Student: How does a small helical protein grip a surface where acidic side chains are mixed with hydroxyl groups and hydrophobic patches? That is the problem posed by this site on an acyl carrier protein from Amycolatopsis.

The target sequence is MPSSHPAPAAEEIFDLLTEIGLDAETLAEADSSTRLRADLALSSVETTDLQLELTARFGLAVNLWDTEDYTLGQLAELAGAAVSR

The starting 93-residue minibinder is SSKKAKLKEELKDMLEYLRAIGGEDLYKEMDRLVDELLASKTADELDEKVRIPVGAFRAKHRGRAKDVMDIIRKILRFTWNNLIVIVRAEENQ

Modelled complex:
Amino acid sequence: MPSSHPAPAAEEIFDLLTEIGLDAETLAEADSSTRLRADLALSSVETTDLQLELTARFGLAVNLWDTEDYTLGQLAELAGAAVSR
Amino acid sequence: SSKKAKLKEELKDMLEYLRAIGGEDLYKEMDRLVDELLASKTADELDEKVRIPVGAFRAKHRGRAKDVMDIIRKILRFTWNNLIVIVRAEENQ
């Protein structure tokens, strides 16, 4: 049986959102179900920065400009899978 | 508009700081990019410029020193946060 894997990608995504400029109070209330647009209200500049950094740090090829409103949990899962490649 | 000219004036100190720490070429690229954003007539046009030309600029300059990247982010956030309000107000006239 493979051992339980910690979720370092989720921790790294929170750190990235802080670097992008989201305030600590907003992030303190966020969880894996928090949506980028509906809950965090990312501006287009923040979205561009996030997309760039997800690719650079995790090799994640996700289009944050498409119709899907990703959750932080979805991003963490996708980032973990991308790093495993 | 006079609001856009005022916004550009408010960016002057940040742009000069970018010039001092990032160099003349980076300053000219950012200055040109800010002017391109200021020319936007609608929110959709502004967001398209953020998605493509600003995105390309950010990718090109990823890997610069932390203080350079910090001021780049600061300039872009300040520009967008103020400009979107101006553009939406003008769009609804």

Tutor: Charged and polar groups give up water when buried, so an interface has to offer them something in return. Every structure and outcome here is a computer's prediction, and none is a laboratory measurement. Each variant mutates the best binder so far, the incumbent, and is compared with it.

Student: Take R58P/R62G/R77V. Binder Arg58 in helix 3, Arg62 in the following loop and Arg77 in helix 4 form salt bridges with target Asp49, Glu53 and Glu46, respectively. What happens?

Tutor: The variant scores far below the starting design, and no reliable complex emerges. Three charge pairs are removed and a proline enters a helix. Any of these changes could be responsible.

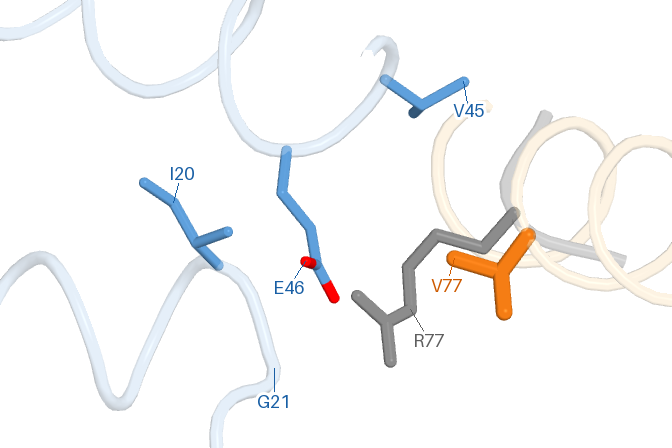
R77V overlaid on the earlier pose near target Ile20, Gly21, Val45 and Glu46, with the old side chain gray, the new one orange and target residues blue. These views use one predicted model apiece and draw its polar contacts as dashes; only those that persist from model to model count as bonds in the text.

Student: What about W80Y? Binder Trp80, in helix 4, rests against target Ser43 and Val45 and hydrogen-bonds to Ser44.

Tutor: It is predicted to strengthen binding and becomes the incumbent. Tyr80 keeps those contacts and also packs against target Ser44. The smaller ring with its hydroxyl may fit this partly polar patch more closely.

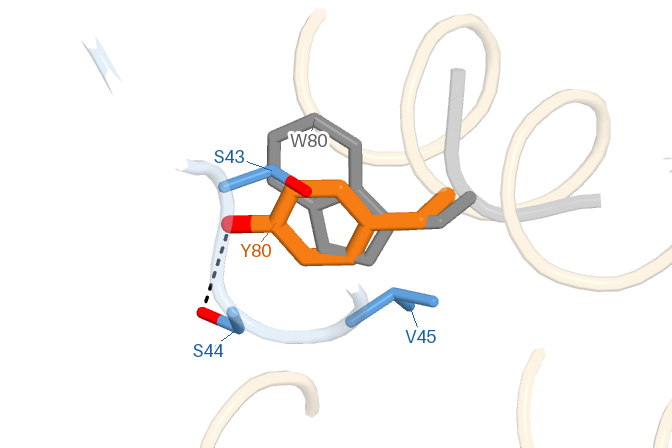
W80Y beside target Ser43, Ser44 and Val45.

Student: And Y17R/D47N/K74R? Binder Asp47, in helix 3, hydrogen-bonds to target Ser44, while Tyr17 in helix 1 and Lys74 in helix 4 have no lasting target contact.

Tutor: This scores below the incumbent. Asn47 keeps the hydrogen bond and neither new arginine engages the target, but binder Arg58 stops packing against target Leu52. The contacts don't single out a cause.

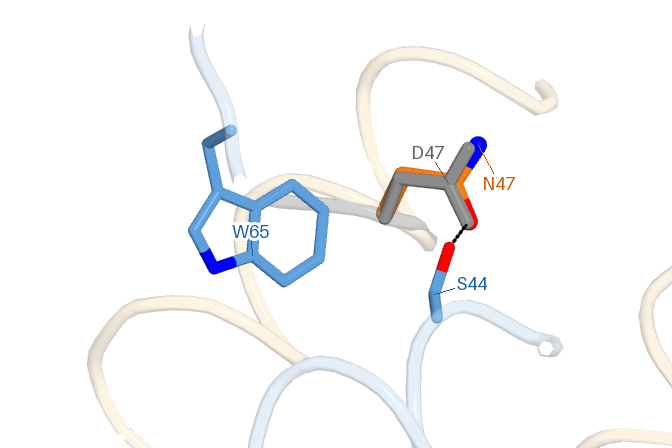
D47N with target Ser44 and Trp65.

Student: How does R51F/R62G/N81R fare? Binder Arg51, in helix 3, lies against target Trp65. Binder Arg62 pairs with target Glu53 and touches Leu52 and Ala56, and binder Asn81, in helix 4, grazes target Ser43.

Tutor: Predicted binding weakens sharply, leaving the docking uncertain. Glycine cannot replace the salt bridge or packing, and phenylalanine lacks the charge that can attract a tryptophan ring. Both losses may matter.

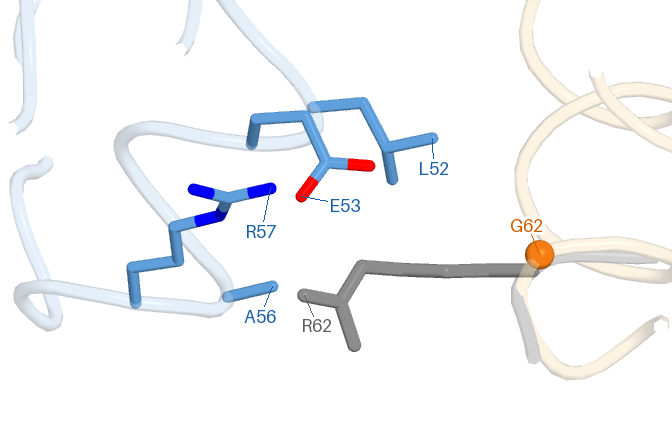
R62G overlaid on the earlier pose near target Leu52, Glu53, Ala56 and Arg57.

Student: Consider R62Y/R77P/Y80N. The binder's two arginines pair with target Glu53 and Glu46, and its Tyr80 covers target Ser43 through Val45.

Tutor: It scores far below the incumbent, with no dependable binding mode. Two salt bridges and an aromatic ring are removed together, and proline may distort helix 4.

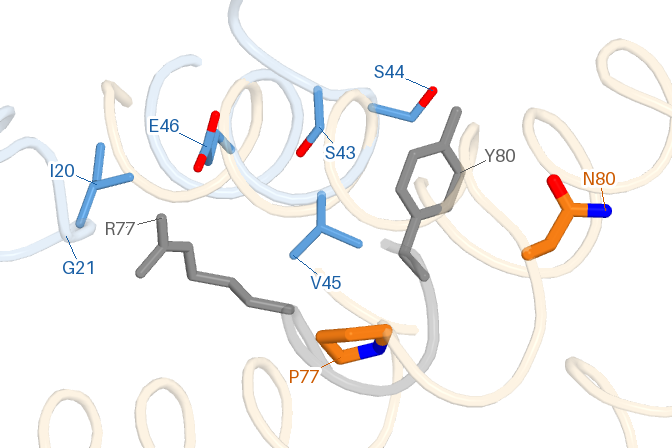
R77P and Y80N overlaid on the earlier pose near target Gly21, Ser44, Val45 and Glu46.

Student: What about D47N/R58L/R88I? Binder Asp47 hydrogen-bonds to target Ser44, and binder Arg58 pairs with target Asp49 and touches Leu52. Binder Arg88, in helix 4, has no steady partner on the target.

Tutor: The variant scores far above the incumbent and replaces it. Asn47 keeps the hydrogen bond, Leu58 packs against target Asp49, and Ile88 makes no steady contact. Binder Ala59 now meets target Leu52, and binder Arg73 settles against target Ile20 and Asp49. Perhaps the shorter leucine makes room for Arg73, though the three mutations share the credit.

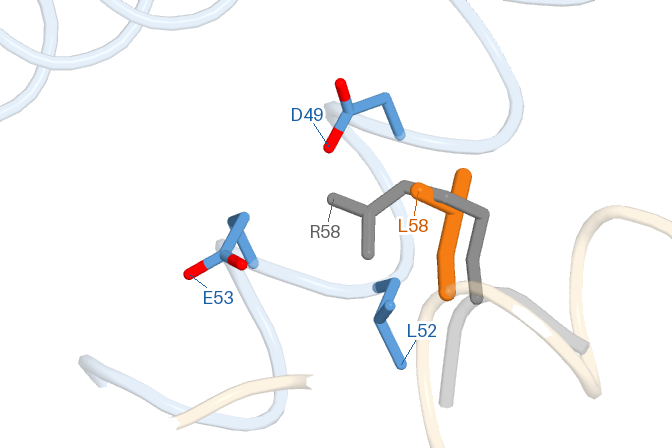
R58L beside target Asp49, Leu52 and Glu53.

Student: And R51Y/R73N/R77H? Binder Arg51 touches target Trp65. In helix 4, binder Arg73 pairs with target Asp49 and Glu53, while Arg77 pairs with target Glu46 and hydrogen-bonds to the backbone of Gly21.

Tutor: This is predicted to weaken binding greatly, and the binder's placement becomes unclear. Asparagine is neutral, histidine mostly so, and both probably fall short of the acids that arginine reaches.

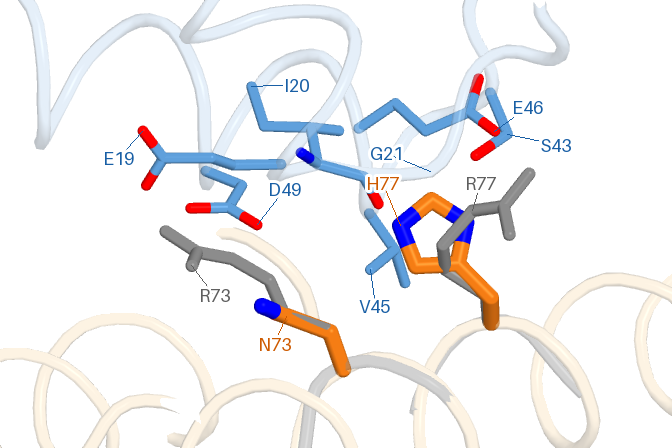
R73N and R77H overlaid on the earlier pose near target Ile20, Gly21, Glu46 and Asp49.

Student: How about P53D/A56E/G63K? Binder Pro53 and Ala56 are in helix 3 and Gly63 is in the loop, all without steady target contacts.

Tutor: It scores above the incumbent, so all three mutations carry forward. The new residues make no steady target contacts either, which leaves the gain unexplained by the interface. Removing a proline might stabilize helix 3, but that mutation is not isolated.

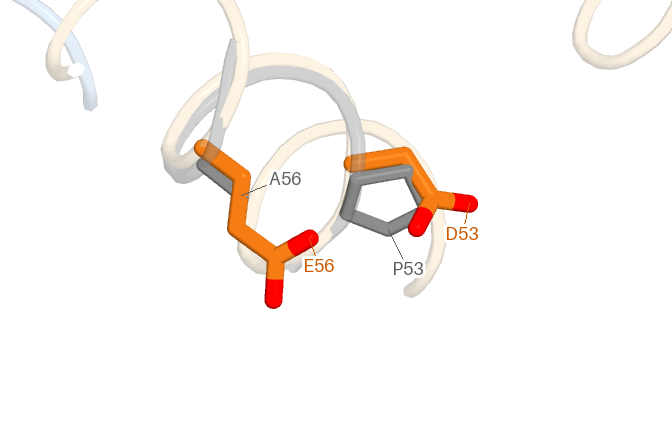
P53D and A56E, with no target residue close enough to be drawn.

Student: What does R73E do? Binder Arg73 now lies against target Glu19 and Ile20 while pairing with Asp49 and Glu53.

Tutor: That single mutation is predicted to weaken binding drastically, and no convincing complex forms. It puts a negative charge among three target acids, probably turning attraction into repulsion.

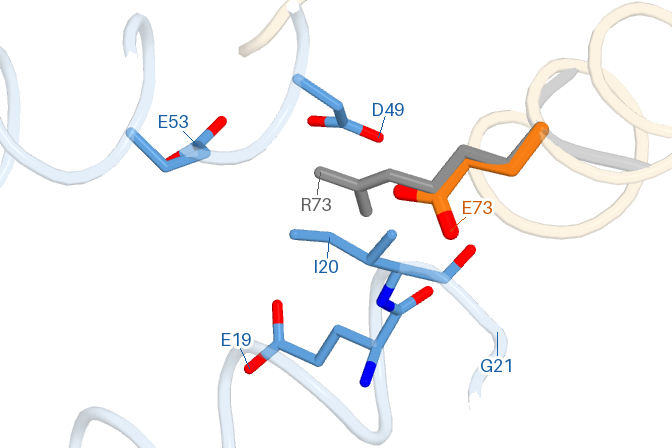
R73E overlaid on the earlier pose near target Glu19, Ile20, Asp49 and Glu53.

Student: Take L58R/I71L/I88R. Binder Leu58 rests on target Asp49, while Ile71 and Ile88 in helix 4 have no lasting target contact.

Tutor: The variant lands far below the incumbent. Arg58 forms salt bridges with target Asp49 and Glu53, and both it and binder Arg62 pack against target Leu52. However, binder Arg73 loses its packing on target Ile20. Arg58 and Arg73 may compete for the same acids, so extra salt bridges need not help. Position 88 also reverts, so the effect cannot be assigned to position 58 alone.

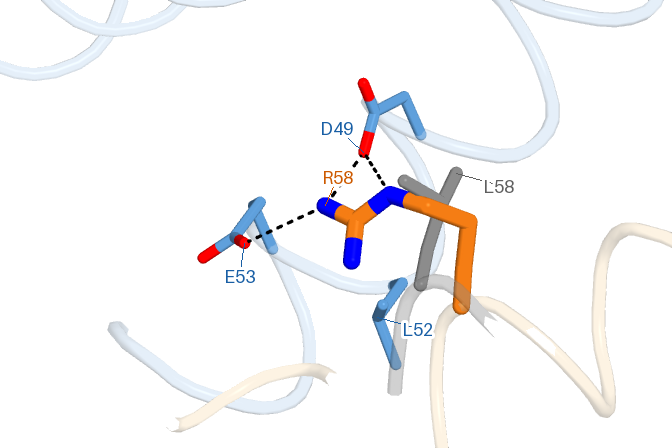
L58R beside target Asp49, Leu52 and Glu53.

Student: And K74R/R77N/N81S? Binder Lys74 has no steady target contact, Arg77 holds target Gly21 and Glu46, and Asn81 just brushes target Ser43.

Tutor: Predicted binding is much weaker, with no settled docking arrangement. Losing Arg77 is the likeliest cause, since asparagine can donate hydrogen bonds but has neither its reach nor its charge.

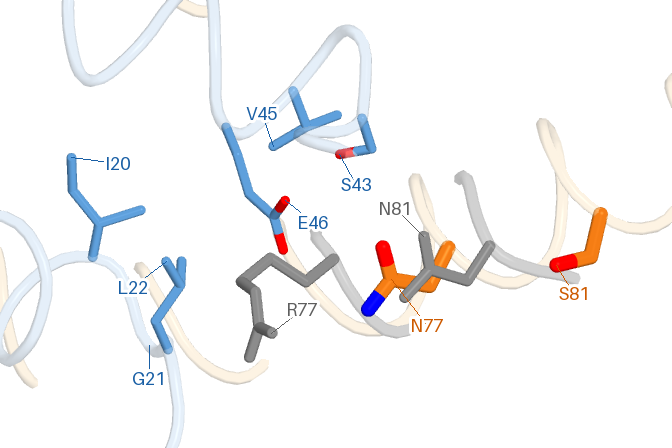
R77N and N81S overlaid on the earlier pose near target Gly21, Ser43 and Glu46.

Student: What about R77F alone? Binder Arg77 packs against target Gly21 and Glu46, hydrogen-bonding to the first and forming a salt bridge with the second.

Tutor: It scores far below the incumbent and yields no trustworthy pose. Phenylalanine offers bulk but neither polar interaction, which suggests that packing alone is insufficient here.

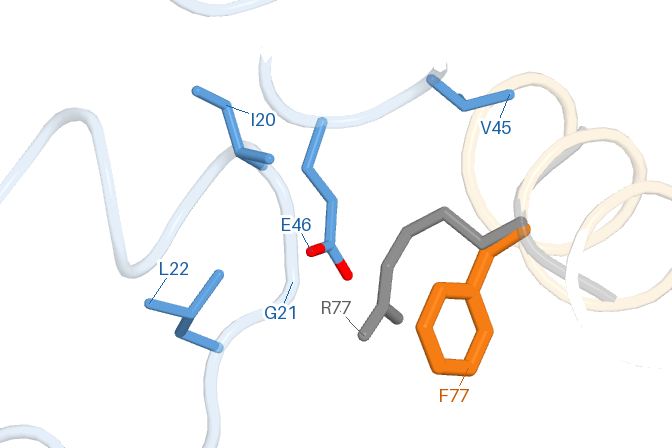
R77F overlaid on the earlier pose near target Ile20, Gly21, Val45 and Glu46.

Student: Consider N47K/R73S/R77D. Binder Asn47 hydrogen-bonds to target Ser44, Arg73 pairs with target Asp49 and Glu53, and Arg77 pairs with target Glu46.

Tutor: A large loss of binding is predicted, and the pose is unresolved. Serine cannot form those salt bridges, and aspartate probably repels target Glu46. A lysine at distant position 47 does not appear to compensate.

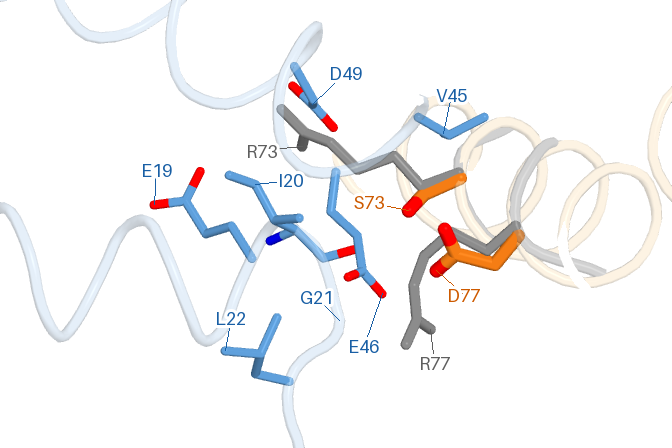
R73S and R77D overlaid on the earlier pose near target Glu19, Ile20, Glu46 and Asp49.

Student: How does R51K/R73M/L76I fare? Binder Arg51 meets target Trp65, Arg73 spans target Ile20 and the nearby acids, and Leu76 in helix 4 lightly touches target Val45.

Tutor: This falls far below the incumbent, without a reliable complex. Methionine could mimic arginine's nonpolar stem but not its charged tip. That seems the main loss, although the two conservative mutations may contribute.

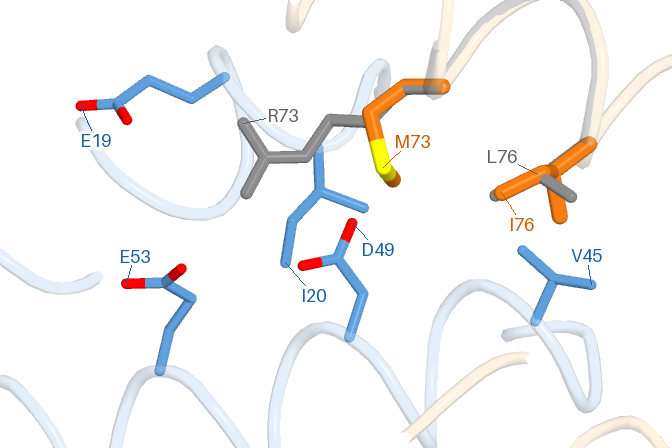
R73M and L76I overlaid on the earlier pose near target Ile20, Val45, Asp49 and Glu53.

Student: And L58Y/R73H/R77E? Binder Leu58 touches target Asp49, Arg73 pairs with that acid and Glu53, and Arg77 pairs with target Glu46.

Tutor: It is predicted to weaken binding severely, and the binder finds no clear seat. Histidine is probably a poor partner for the acids, glutamate would face a like charge, and tyrosine may add crowding.

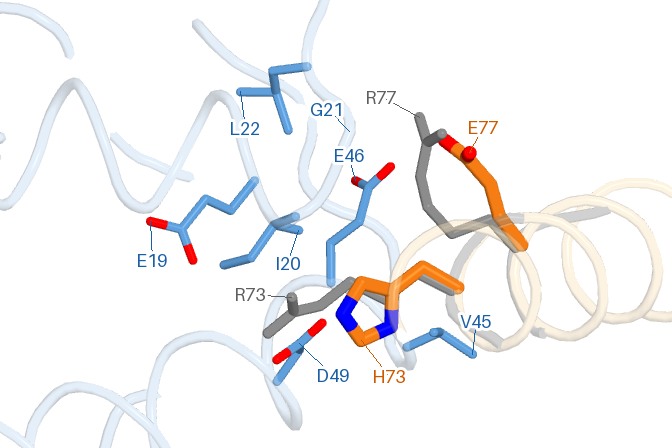
R73H and R77E overlaid on the earlier pose near target Glu19, Gly21, Glu46 and Asp49.

Student: What about G55A/A59L/L76P? In helix 3, binder Gly55 skims target Thr48 and Leu52, and Ala59 packs against that leucine. Binder Leu76 grazes target Val45.

Tutor: The variant scores below the incumbent. Positions 55 and 76 keep their light contacts, while Leu59, despite its size, only brushes target Leu52. Binder Arg77 loses its hold on target Gly21 and its salt bridge with Glu46, plausibly because the neighboring proline distorts helix 4.

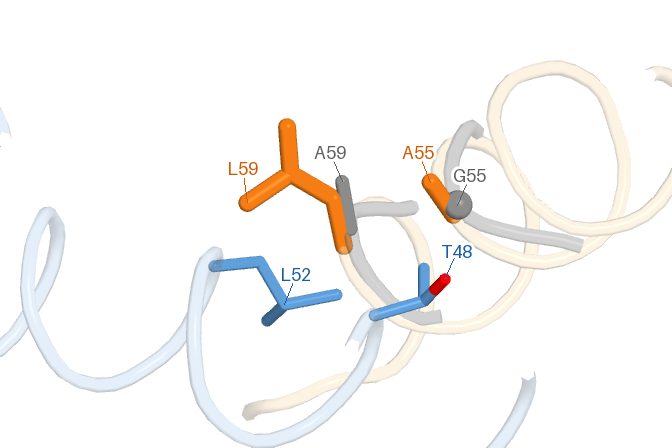
G55A and A59L beside target Thr48 and Leu52.

Student: Take R62E. Binder Arg62 pairs with target Glu53 and touches Ala56, but it also sits near the positively charged target Arg57.

Tutor: The reversal is predicted to weaken binding. Glu62 only grazes target Ala56 and forms no salt bridge with Arg57, while binder Arg73 loses its packing on target Ile20. Pairing with target Glu53 seems to be worth more than avoiding the nearby like charge.

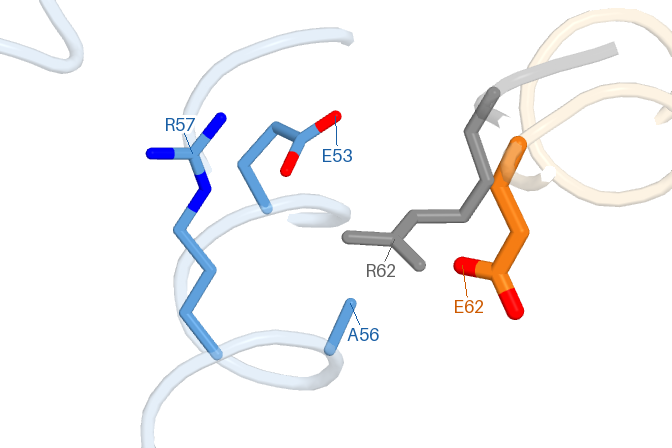
R62E near target Glu53, Ala56 and Arg57.

Student: And R51Y/G55K/R73A? Binder Arg51 rests on target Trp65, Gly55 skims target Thr48 and Leu52, and Arg73 pairs with target Asp49 and Glu53.

Tutor: It scores far below the incumbent, and its docking is indeterminate. Alanine gives up the salt bridges, and lysine may be too large for the space at position 55. The part played by Tyr51 cannot be separated out.

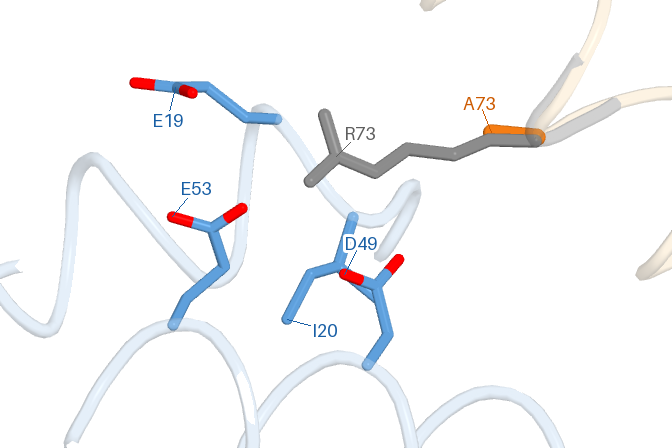
R73A overlaid on the earlier pose near target Glu19, Ile20, Asp49 and Glu53.

Student: What does K6E do? Binder Lys6, in helix 1, has no lasting target contact.

Tutor: It scores about level with the incumbent, which stays. Glu6 makes no steady contact either, so charge at this position seems to matter little.

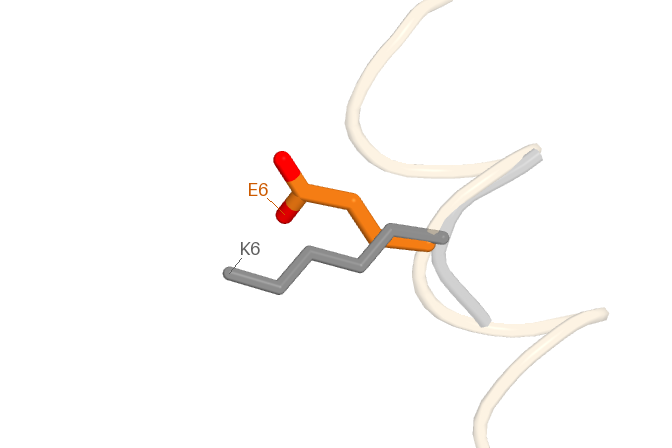
K6E, with no target residue close enough to be drawn.

Student: Which design comes out best overall?

Tutor: The one carrying D47N/P53D/A56E/R58L/G63K/W80Y/R88I. It scores far above the start, and its interface is predicted with confidence.

Its sequence is SSKKAKLKEELKDMLEYLRAIGGEDLYKEMDRLVDELLASKTADELNEKVRIDVGEFLAKHRKRAKDVMDIIRKILRFTYNNLIVIVIAEENQ

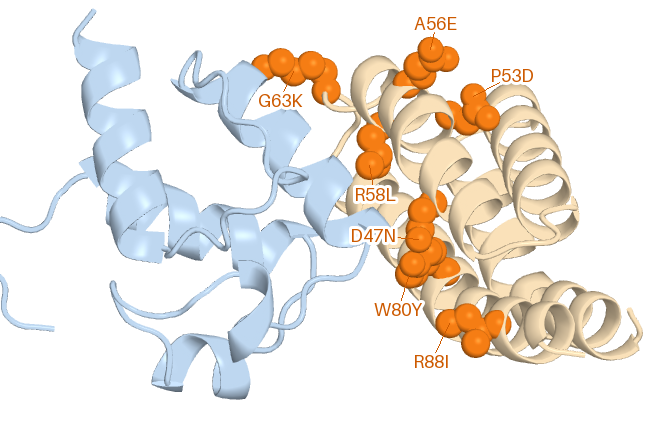
The whole final complex, with the target pale blue, the binder pale orange and side chains that differ from the start as orange spheres.

Student: So what does this target want from a binder?

Tutor: The predictions favor long, positively charged side chains at specific sites. Binder Arg73 pairs with target Asp49 and Glu53 while lying against Glu19 and Ile20, and binder Arg77 holds target Glu46 and the Gly21 backbone. Every variant replacing either scores far lower, including a single mutation at each. Binder Arg62 also pairs with target Glu53, and reversing its charge costs less.

Around these, the predictions favor tyrosine over tryptophan at binder position 80, against target Ser43 through Val45. The best design also places Asn47 at target Ser44, Val50 on Ser44 and Val45, Arg51 on Trp65, Leu58 on Asp49 and Ala59 on Leu52, though none of these is tested alone.

They disfavor acids at binder positions 62, 73 and 77 and shorter or uncharged substitutes for those arginines. With less certainty, they also argue against prolines in the contact helices and against another arginine at position 58, where it may crowd the acids that Arg73 already engages.